# Greasy Centre, Charged Rim: Designing a Binder for an HxlR-Type Protein

Some binding sites ask for grease and charge at once. This one offers a helical surface where leucine, methionine and valine lie among arginines and glutamates. A binder has to cover the oily patches without burying a charge that has no partner, and it has to meet each charged residue with the right sign. The target is an HxlR type helix-turn-helix-domain containing protein from Alphaproteobacteria; the family is known for bacterial transcription regulators. The binder is a 73-residue minibinder.

Nothing here is measured: the structures are computed models, and every effect on binding is a computational verdict, taken from how a structure prediction model rated the interface.

Target sequence: MKPRGGHISDSCRPISEILSRIGDKWTSLIITRLTEGPLRFNELKRQVHGISQKVLTATLRGLERDGFIERRVEPTVPPAVEYSLTPFGRELAEPLMALTRFALVNSQRMEAARQAYDERNGTPFTEASKPRRPMRLGMN

Starting binder: GPPPPLTPEEEERNEEIVDLAVPYVMLYSGNRGEFPSAKDREELREELREFLRENRDNRGEALRELFDRVEAQ

Here is the predicted structure of the unmutated complex.
Amino acid sequence: MKPRGGHISDSCRPISEILSRIGDKWTSLIITRLTEGPLRFNELKRQVHGISQKVLTATLRGLERDGFIERRVEPTVPPAVEYSLTPFGRELAEPLMALTRFALVNSQRMEAARQAYDERNGTPFTEASKPRRPMRLGMN
Amino acid sequence: GPPPPLTPEEEERNEEIVDLAVPYVMLYSGNRGEFPSAKDREELREELREFLRENRDNRGEALRELFDRVEAQ
Repeated sequence: MKPRGGHISDSCRPISEILSRIGDKWTSLIITRLTEGPLRFNELKRQVHGISQKVLTATLRGLERDGFIERRVEPTVPPAVEYSLTPFGRELAEPLMALTRFALVNSQRMEAARQAYDERNGTPFTEASKPRRPMRLGMN
Repeated sequence: GPPPPLTPEEEERNEEIVDLAVPYVMLYSGNRGEFPSAKDREELREELREFLRENRDNRGEALRELFDRVEAQ
């Protein structure tokens, strides 16, 4: 027996799940690319650097399921699938772009704060890709 | 003199920044609801790459100023 109206179960549970889904890195990258216009799957895969086909597929399905994008099959040979933002997806793009702006502008500030914290607290290593002792130009 | 070449890590980071910044700049450049051409988008990508190279040491502040100007349009 399905709930009448569905409104109670929707309002009581999904907010934290919604935040988890829209807080995903790939969601932000895909939504912001689609603000520039519809894109086909392979175009998205190229423009969202580092995303695997499996992750792109799953993310697009989730975004479509949440009503942020729509999928259109063009009757070409072979058939072409395009993804575009719905009006709801365009609403989501605004806060996501604000967060992206914050990250772009403040990434060095955050890294400096993390390093200061690690120095005060003796926190063990960051990623192995960084030099163990920084090699500065003109030093060592 | 010319700045030193970017490290591979810096190149990867700059490409990520460009990927994220292009749609932001395009949104405020009067392309709201319209699609930029592939040529316009590639030109913007190259301009942003140069911008990041020129502002290697003050990337955050430079991006703040760029975004402030774009938003004021």

In the starting model, binder helix 1 lays Ile17 and Leu20 against target Leu104, while binder Tyr24 reaches target Met97 and Arg101. Binder helix 3 adds Leu63 and Phe67 around target Leu104, with Asp68 and Glu71 pairing with target Arg101. This is the first current lead.

1. If we introduce p.Leu27Phe/p.Asn31Lys/p.Arg56Pro/p.Arg64Lys, should we expect the binder to improve? Prediction: Yes, a large improvement is expected, and this candidate becomes the current lead. On helix 1, Leu27 meets only target Met97, whereas Phe27 also reaches Thr35, Arg90, Ala93 and Glu94. Lys31 makes no steady contact, loop residue Pro56 just grazes target Gln108, and Lys64 on helix 3 keeps its place against target Val105. The pose shifts, and Tyr24 loses its hydrogen bond to target Arg101. The larger aromatic ring at 27 probably helps, though the four substitutions are not separated.

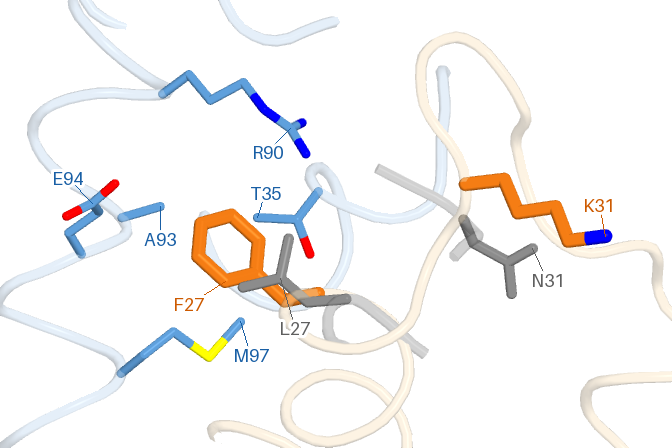
Close-up of p.Leu27Phe and p.Asn31Lys, with the old side chains gray, the new ones orange and target residues Thr35, Arg90, Ala93, Glu94 and Met97 blue. Here and below, any dashes link polar atoms that lie close in one sampled model; some don't hold up in repeat predictions, and the text doesn't count them.

2. Judge the p.Leu20Gln/p.Tyr28Leu/p.Arg41Glu/p.Leu63Met variant: does binding to the target drop? Prediction: Yes, it drops, so the current lead stays. On helix 2, Arg41 forms a salt bridge with target Glu36; Glu41 pairs with target Arg33 instead and sits near Glu36, a like charge. On helix 1, Gln20 still lies against Leu104 and adds Leu29, while Leu28 loses a light touch on Glu94 and Met97. On helix 3, Met63 has only a glancing contact with Leu104 and Val105. The pose moves too. Charge repulsion at 41 may contribute, but the substitutions come as a group.

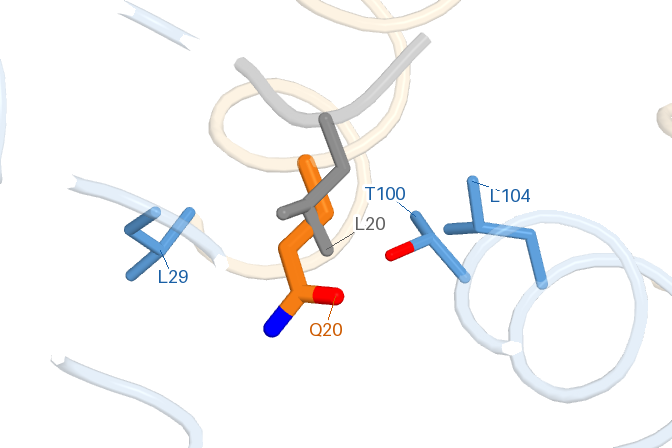
Close-up of p.Leu20Gln with target residues Leu29, Thr100 and Leu104.

3. What does p.Glu11Arg do to affinity for the target? Prediction: It leaves it essentially unchanged, and the current lead stays. Residue 11 sits near the start of helix 1 and has no steady target contact as either glutamate or arginine. Reversing a charge probably matters little where no target partner is in reach.

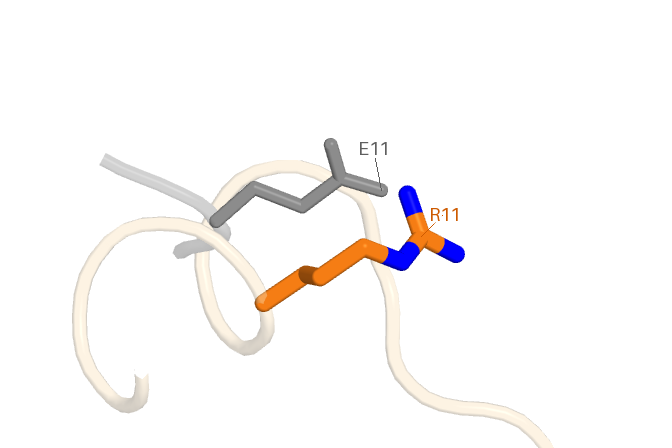
Close-up of p.Glu11Arg, where no target residue is close enough to be drawn.

4. How does the p.Asp40Glu substitution alter the interaction between the binder and the target? Prediction: The interaction is enhanced, and this candidate becomes the current lead. Residue 40 is on helix 2, and neither acid touches the target steadily. The charge is the same and the side chain is slightly longer; the contacts do not explain the gain.

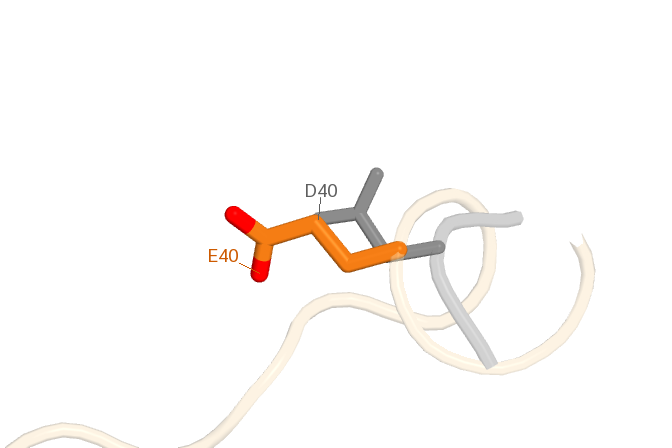
Close-up of p.Asp40Glu, where no target residue is close enough to be drawn.

5. Which direction does the affinity for the target move with p.Ile17Leu? Prediction: Downward, and by a wide margin, so the current lead stays. Residue 17, on helix 1, lies against target Leu104 before and after. The two side chains have the same atoms arranged in different shapes, so fit may be the issue, but the listed contacts do not show why the loss is so large.

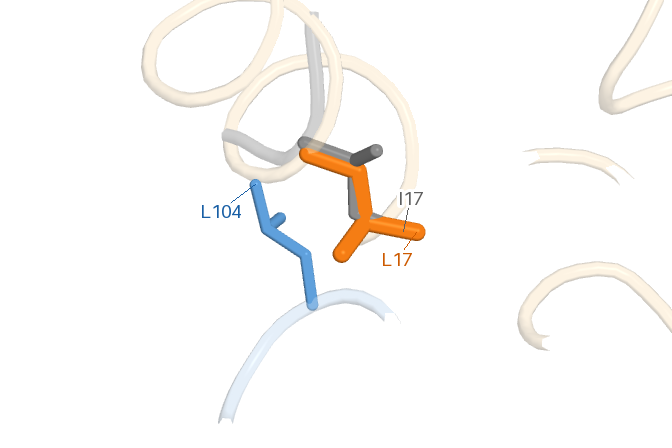
Close-up of p.Ile17Leu with target residue Leu104, the old binder laid onto the new pose.

6. If we introduce p.Ala72Ser, should we expect the binder to improve? Prediction: No, no meaningful change is expected, and the current lead stays. Residue 72 is near the end of helix 3, away from any steady target contact. Swapping one small side chain for another probably has little to act on here.

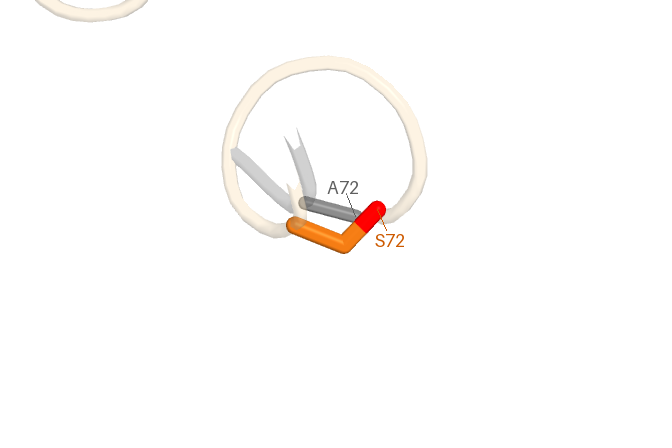
Close-up of p.Ala72Ser, where no target residue is close enough to be drawn.

7. Judge the p.Tyr28Val/p.Arg32Lys/p.Glu71Tyr variant: does binding to the target drop? Prediction: Yes, it drops, and the current lead stays. On helix 1, Val28 gives up Tyr28's contact with target Met97, while Lys32 gains a salt bridge with target Glu94. On helix 3, Tyr71 loses the salt bridge that Glu71 makes with target Arg101. Losing that acid is a plausible cause, since tyrosine cannot supply its negative charge, but the trial does not isolate it.

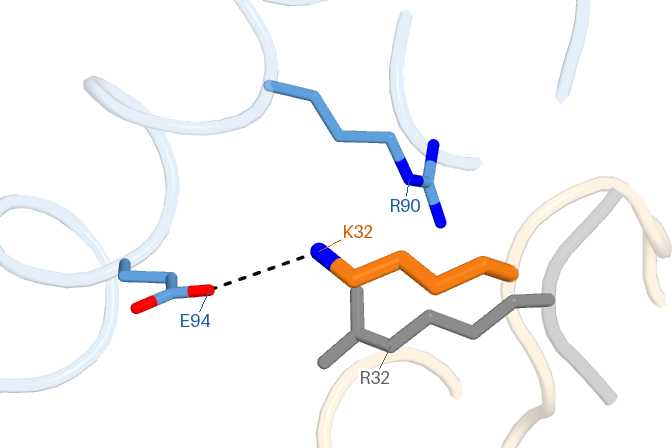
Close-up of p.Arg32Lys with target residues Arg90 and Glu94.

8. What does p.Glu12Tyr/p.Leu20Phe/p.Phe27Trp/p.Arg41Gln do to affinity for the target? Prediction: It lowers it, and the current lead stays. Three changes fall on helix 1: Tyr12 brushes target His49, Phe20 adds Leu29 and Thr100 to its contact with Leu104, and Trp27 keeps most of Phe27's neighbours but not Arg90. On helix 2, Gln41 loses the salt bridge to target Glu36. More aromatic surface does not rescue the group; the missing positive charge at 41 may be part of the reason.

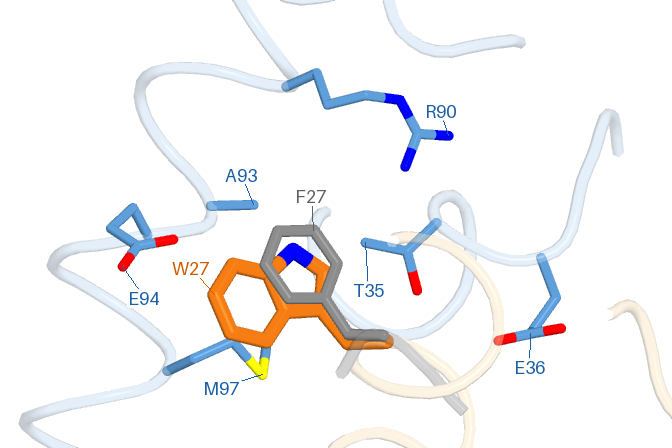
Close-up of p.Phe27Trp with target residues Thr35, Glu36, Arg90, Ala93, Glu94 and Met97.

9. How does the p.Arg59Gln substitution alter the interaction between the binder and the target? Prediction: The interaction is diminished, and the current lead stays. At the start of helix 3, Arg59 rests firmly against target Gln108, while Gln59 only skims it. Leu20 gains contact with target Thr100, evidently not enough to compensate. The shorter side chain probably covers Gln108 less well in this setting.

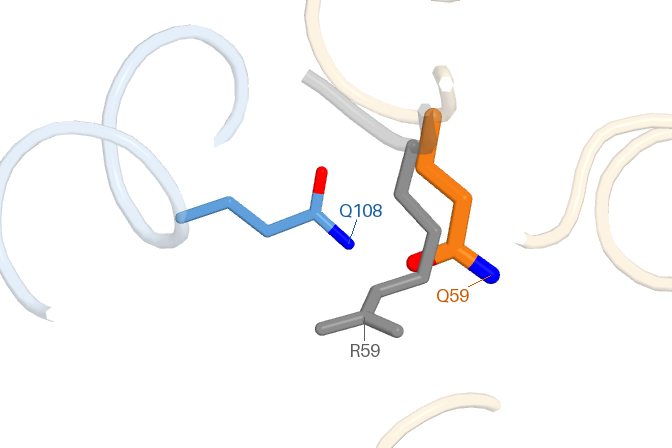
Close-up of p.Arg59Gln with target residue Gln108.

10. Which direction does the affinity for the target move with p.Leu20Tyr/p.Leu63His/p.Phe67Asn? Prediction: Downward, a long way, so the current lead stays. Tyr20 on helix 1 gains Leu29 and Thr100 beside Leu104, and His63 on helix 3 keeps Leu104. Asn67, also on helix 3, loses everything Phe67 touches: target Arg101, Leu104 and Val105. Ile17 comes away from Leu104 as well. A small polar side chain is probably a poor stand-in for phenylalanine at 67, though the other two changes may share the blame.

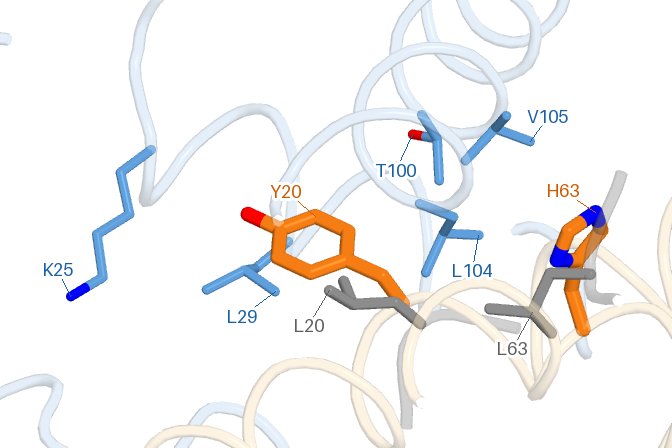
Close-up of p.Leu20Tyr and p.Leu63His with target residues Lys25, Leu29, Thr100, Leu104 and Val105.

11. If we introduce p.Leu20Gln/p.Phe27Arg/p.Tyr28His, should we expect the binder to improve? Prediction: No, a decline is expected, and the current lead stays. All three sit on helix 1. Arg27 forms a salt bridge with target Glu94 and keeps Met97, but loses Thr35, Arg90 and Ala93. Gln20 still lies against Leu104, and His28 loses Met97. One new charge pair probably does not repay the lost aromatic coverage at 27, although the effects cannot be split.

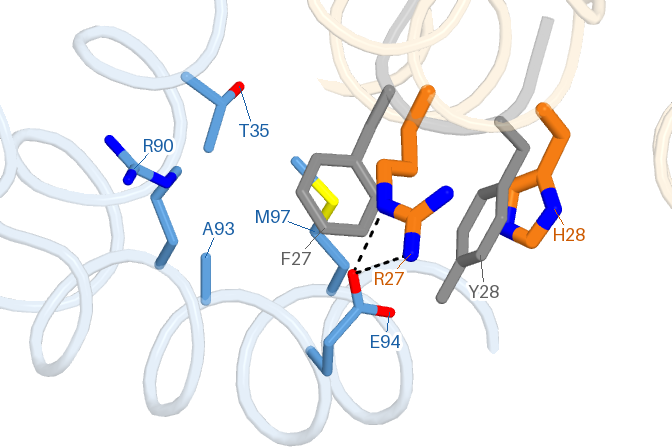
Close-up of p.Phe27Arg and p.Tyr28His with target residues Thr35, Arg90, Ala93, Glu94 and Met97.

12. Judge the p.Asp19Ala variant: does binding to the target drop? Prediction: No, it holds about steady, and the current lead stays. Residue 19, on helix 1, hydrogen-bonds to target Arg33 through its own backbone, and that bond survives the change. This probably explains why removing the acidic side chain costs so little.

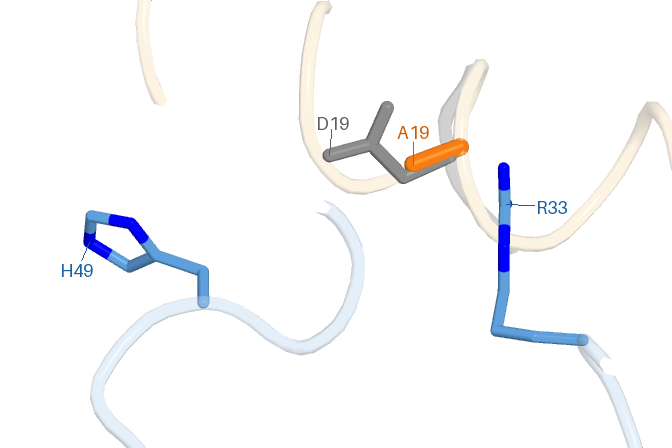
Close-up of p.Asp19Ala with target residues Arg33 and His49.

13. What does p.Tyr28Gln/p.Glu34Ile/p.Arg59Gln do to affinity for the target? Prediction: It raises it, and this candidate becomes the current lead. Gln28 on helix 1 leaves target Met97, and Ile34 in the following loop touches nothing steadily, as Glu34 did. This time Gln59 stays against target Gln108 and adds a backbone hydrogen bond to it. Elsewhere, Arg13 hydrogen-bonds to target Ser107 and Lys31 forms a salt bridge with target Glu94, while Phe35 loses its contacts. The new polar contacts may outweigh the losses; which substitution brings them is unresolved.

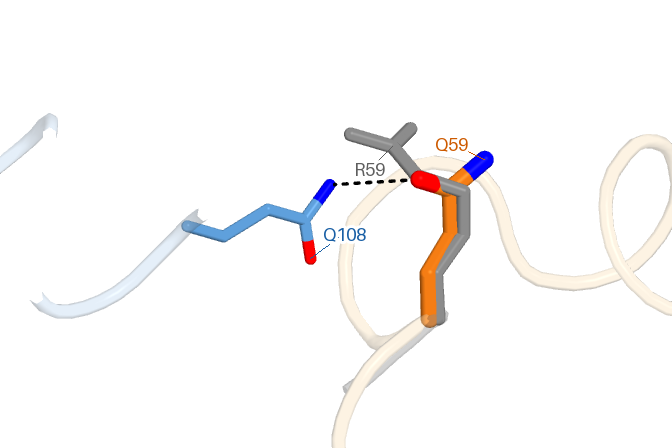
Close-up of p.Arg59Gln with target residue Gln108.

14. How does the p.Lys31Arg substitution alter the interaction between the binder and the target? Prediction: The interaction is diminished, and the current lead stays. At the end of helix 1, either residue forms a salt bridge with target Glu94. Asp19's backbone hydrogen bond to target Arg33 disappears, while Leu20 gains Thr100. Since the charge and its partner are kept, the contacts at 31 do not explain the decline.

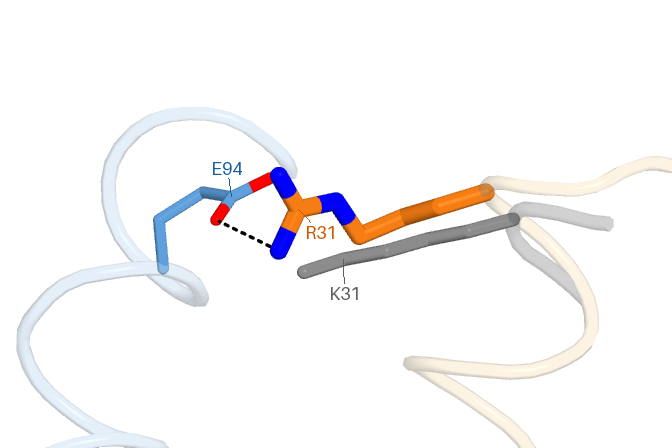
Close-up of p.Lys31Arg with target residue Glu94.

15. Which direction does the affinity for the target move with p.Tyr24Leu/p.Arg41His/p.Asn58Gln/p.Leu63Lys? Prediction: Downward, steeply, so the current lead stays. The model no longer settles on a trustworthy placement, so there are no new contacts to read. Beforehand, Tyr24 on helix 1 touches target Met97 and Arg101 and hydrogen-bonds to the latter, Arg41 on helix 2 pairs with Glu36, loop residue Asn58 grazes Gln108, and Leu63 on helix 3 covers Leu104. Setting a charged lysine where leucine faces leucine is one likely problem among four changes.

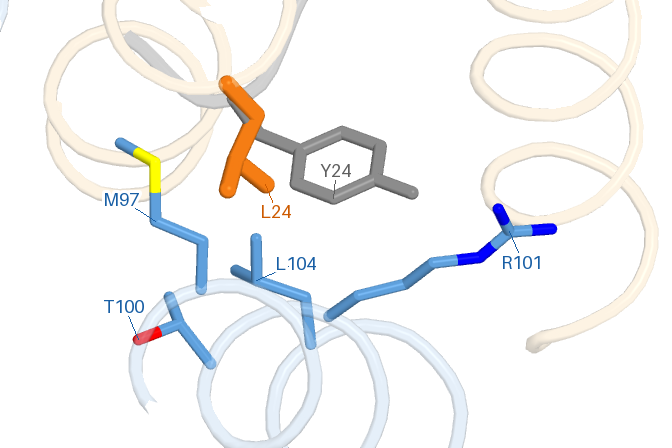
Close-up of p.Tyr24Leu with target residues Met97, Thr100, Arg101 and Leu104.

16. If we introduce p.Phe27Val/p.Asn58Arg/p.Glu71Ser, should we expect the binder to improve? Prediction: No, a steep decline is expected, and the current lead stays. Val27 on helix 1 keeps target Met97 but loses Thr35, Ala93 and Glu94. Ser71 on helix 3 swaps a salt bridge with target Arg101 for a faint touch, and Arg58 in the loop grazes Gln108 just as Asn58 did. The smaller side chain at 27 and the lost charge at 71 are both plausible causes, not separated here.

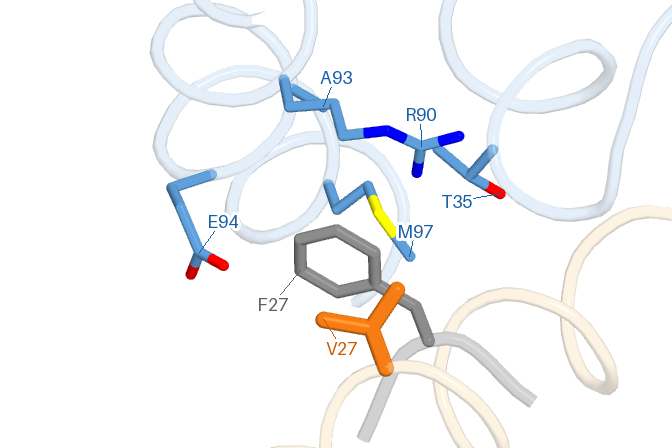
Close-up of p.Phe27Val with target residues Thr35, Arg90, Ala93, Glu94 and Met97.

17. Judge the p.Leu20Ile/p.Ala21Asn/p.Leu63Tyr/p.Phe67Leu variant: does binding to the target drop? Prediction: Yes, it drops sharply, and the current lead stays. Again the modelled placement is too uncertain to interpret. The changes hit residues around target Leu104: Leu20 and Ala21 on helix 1, Leu63 and Phe67 on helix 3, with Phe67 also touching Arg101 and Val105. Altering so many sizes and shapes at once may spoil the fit, but no single culprit can be named.

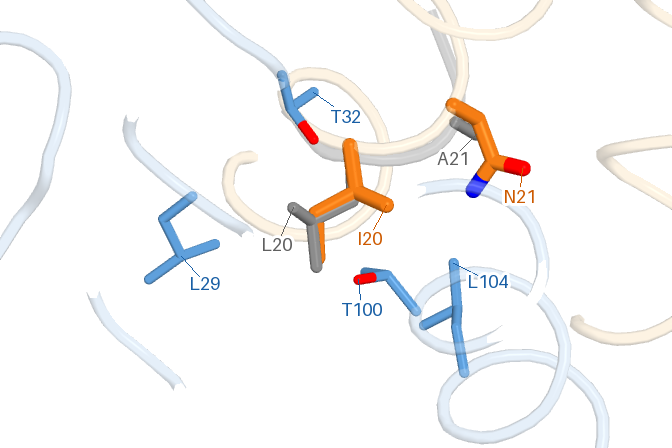
Close-up of p.Leu20Ile and p.Ala21Asn with target residues Leu29, Thr32, Thr100 and Leu104.

18. What does p.Asp57Glu/p.Gly60Ala/p.Phe67Val do to affinity for the target? Prediction: It lowers it greatly, and the current lead stays. Val67 on helix 3 still reaches target Arg101, Leu104 and Val105. Ala60, on the same helix, sits against Gln108, while Glu57 in the loop loses a light touch there. The pose shifts: Arg13 loses Ser107, Ile17 loses Leu104, and Asp19 loses its backbone bond to Arg33. New contacts with target His49 and Lys25 do not make up for this. Valine's smaller bulk may loosen the packing, but the group hides each share.

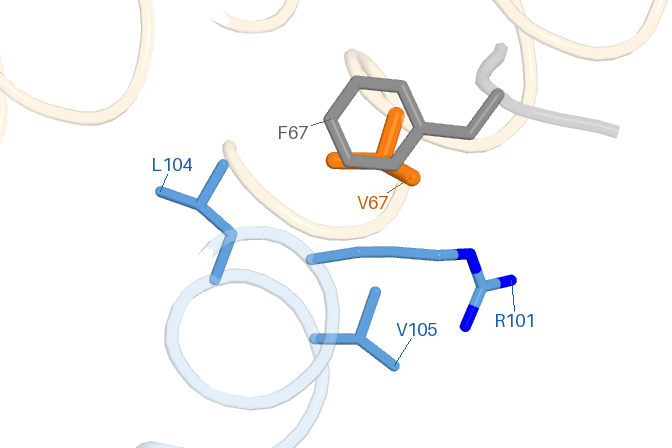
Close-up of p.Phe67Val with target residues Arg101, Leu104 and Val105.

The overall best is therefore the candidate from the thirteenth trial, which carries eight substitutions and is predicted to be far better than the starting design.

Final binder: GPPPPLTPEEEERNEEIVDLAVPYVMFQSGKRGIFPSAKEREELREELREFLRENPDNQGEALKELFDRVEAQ

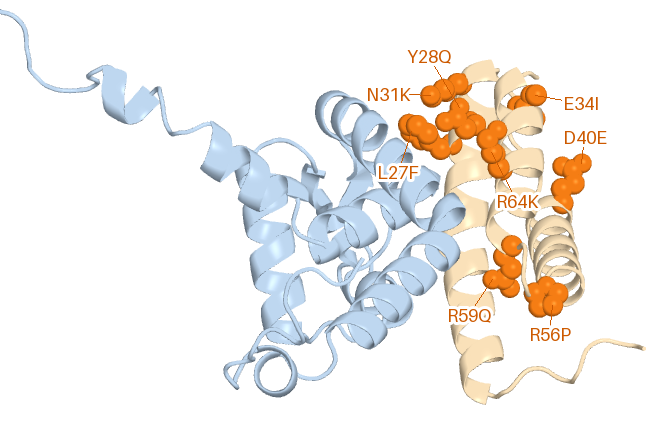
The whole final complex, with the target pale blue, the binder pale orange and the side chains that differ from the start shown as orange spheres.

What does this target want from a binder? The predictions favor a greasy core around target Leu104, built from Ile17, Leu20, Leu63 and Phe67. Ile17 has the clearest support, because even leucine alone costs a great deal there. Replacements at 20, 63 and 67 appear only in losing groups, so keeping the originals is sensible rather than proven.

Near target Met97, position 27 seems to want phenylalanine: tryptophan, arginine and valine all sit in losing groups. Tyr24 is worth keeping for its contacts with Met97 and Arg101, though its only replacement came with three others.

Charge should answer charge. The predictions favor lysine at 31 facing target Glu94, with arginine a weaker choice when tested alone. They lean toward arginine at 41 facing Glu36, and toward an acid at 71 facing Arg101. Asp68 pairs with Arg101 too, but was never varied.

Some positions depend on their surroundings. Gln59 hurts alone yet belongs to the winning trio, and position 28 accepts glutamine in that same trio. Positions 11 and 72, which lack steady contacts, tolerate change, yet Asp40Glu helps without touching the target. What to avoid, on these predictions, is shrinking the aromatic residues, placing polar or charged groups against Leu104, and removing a charge that has a partner.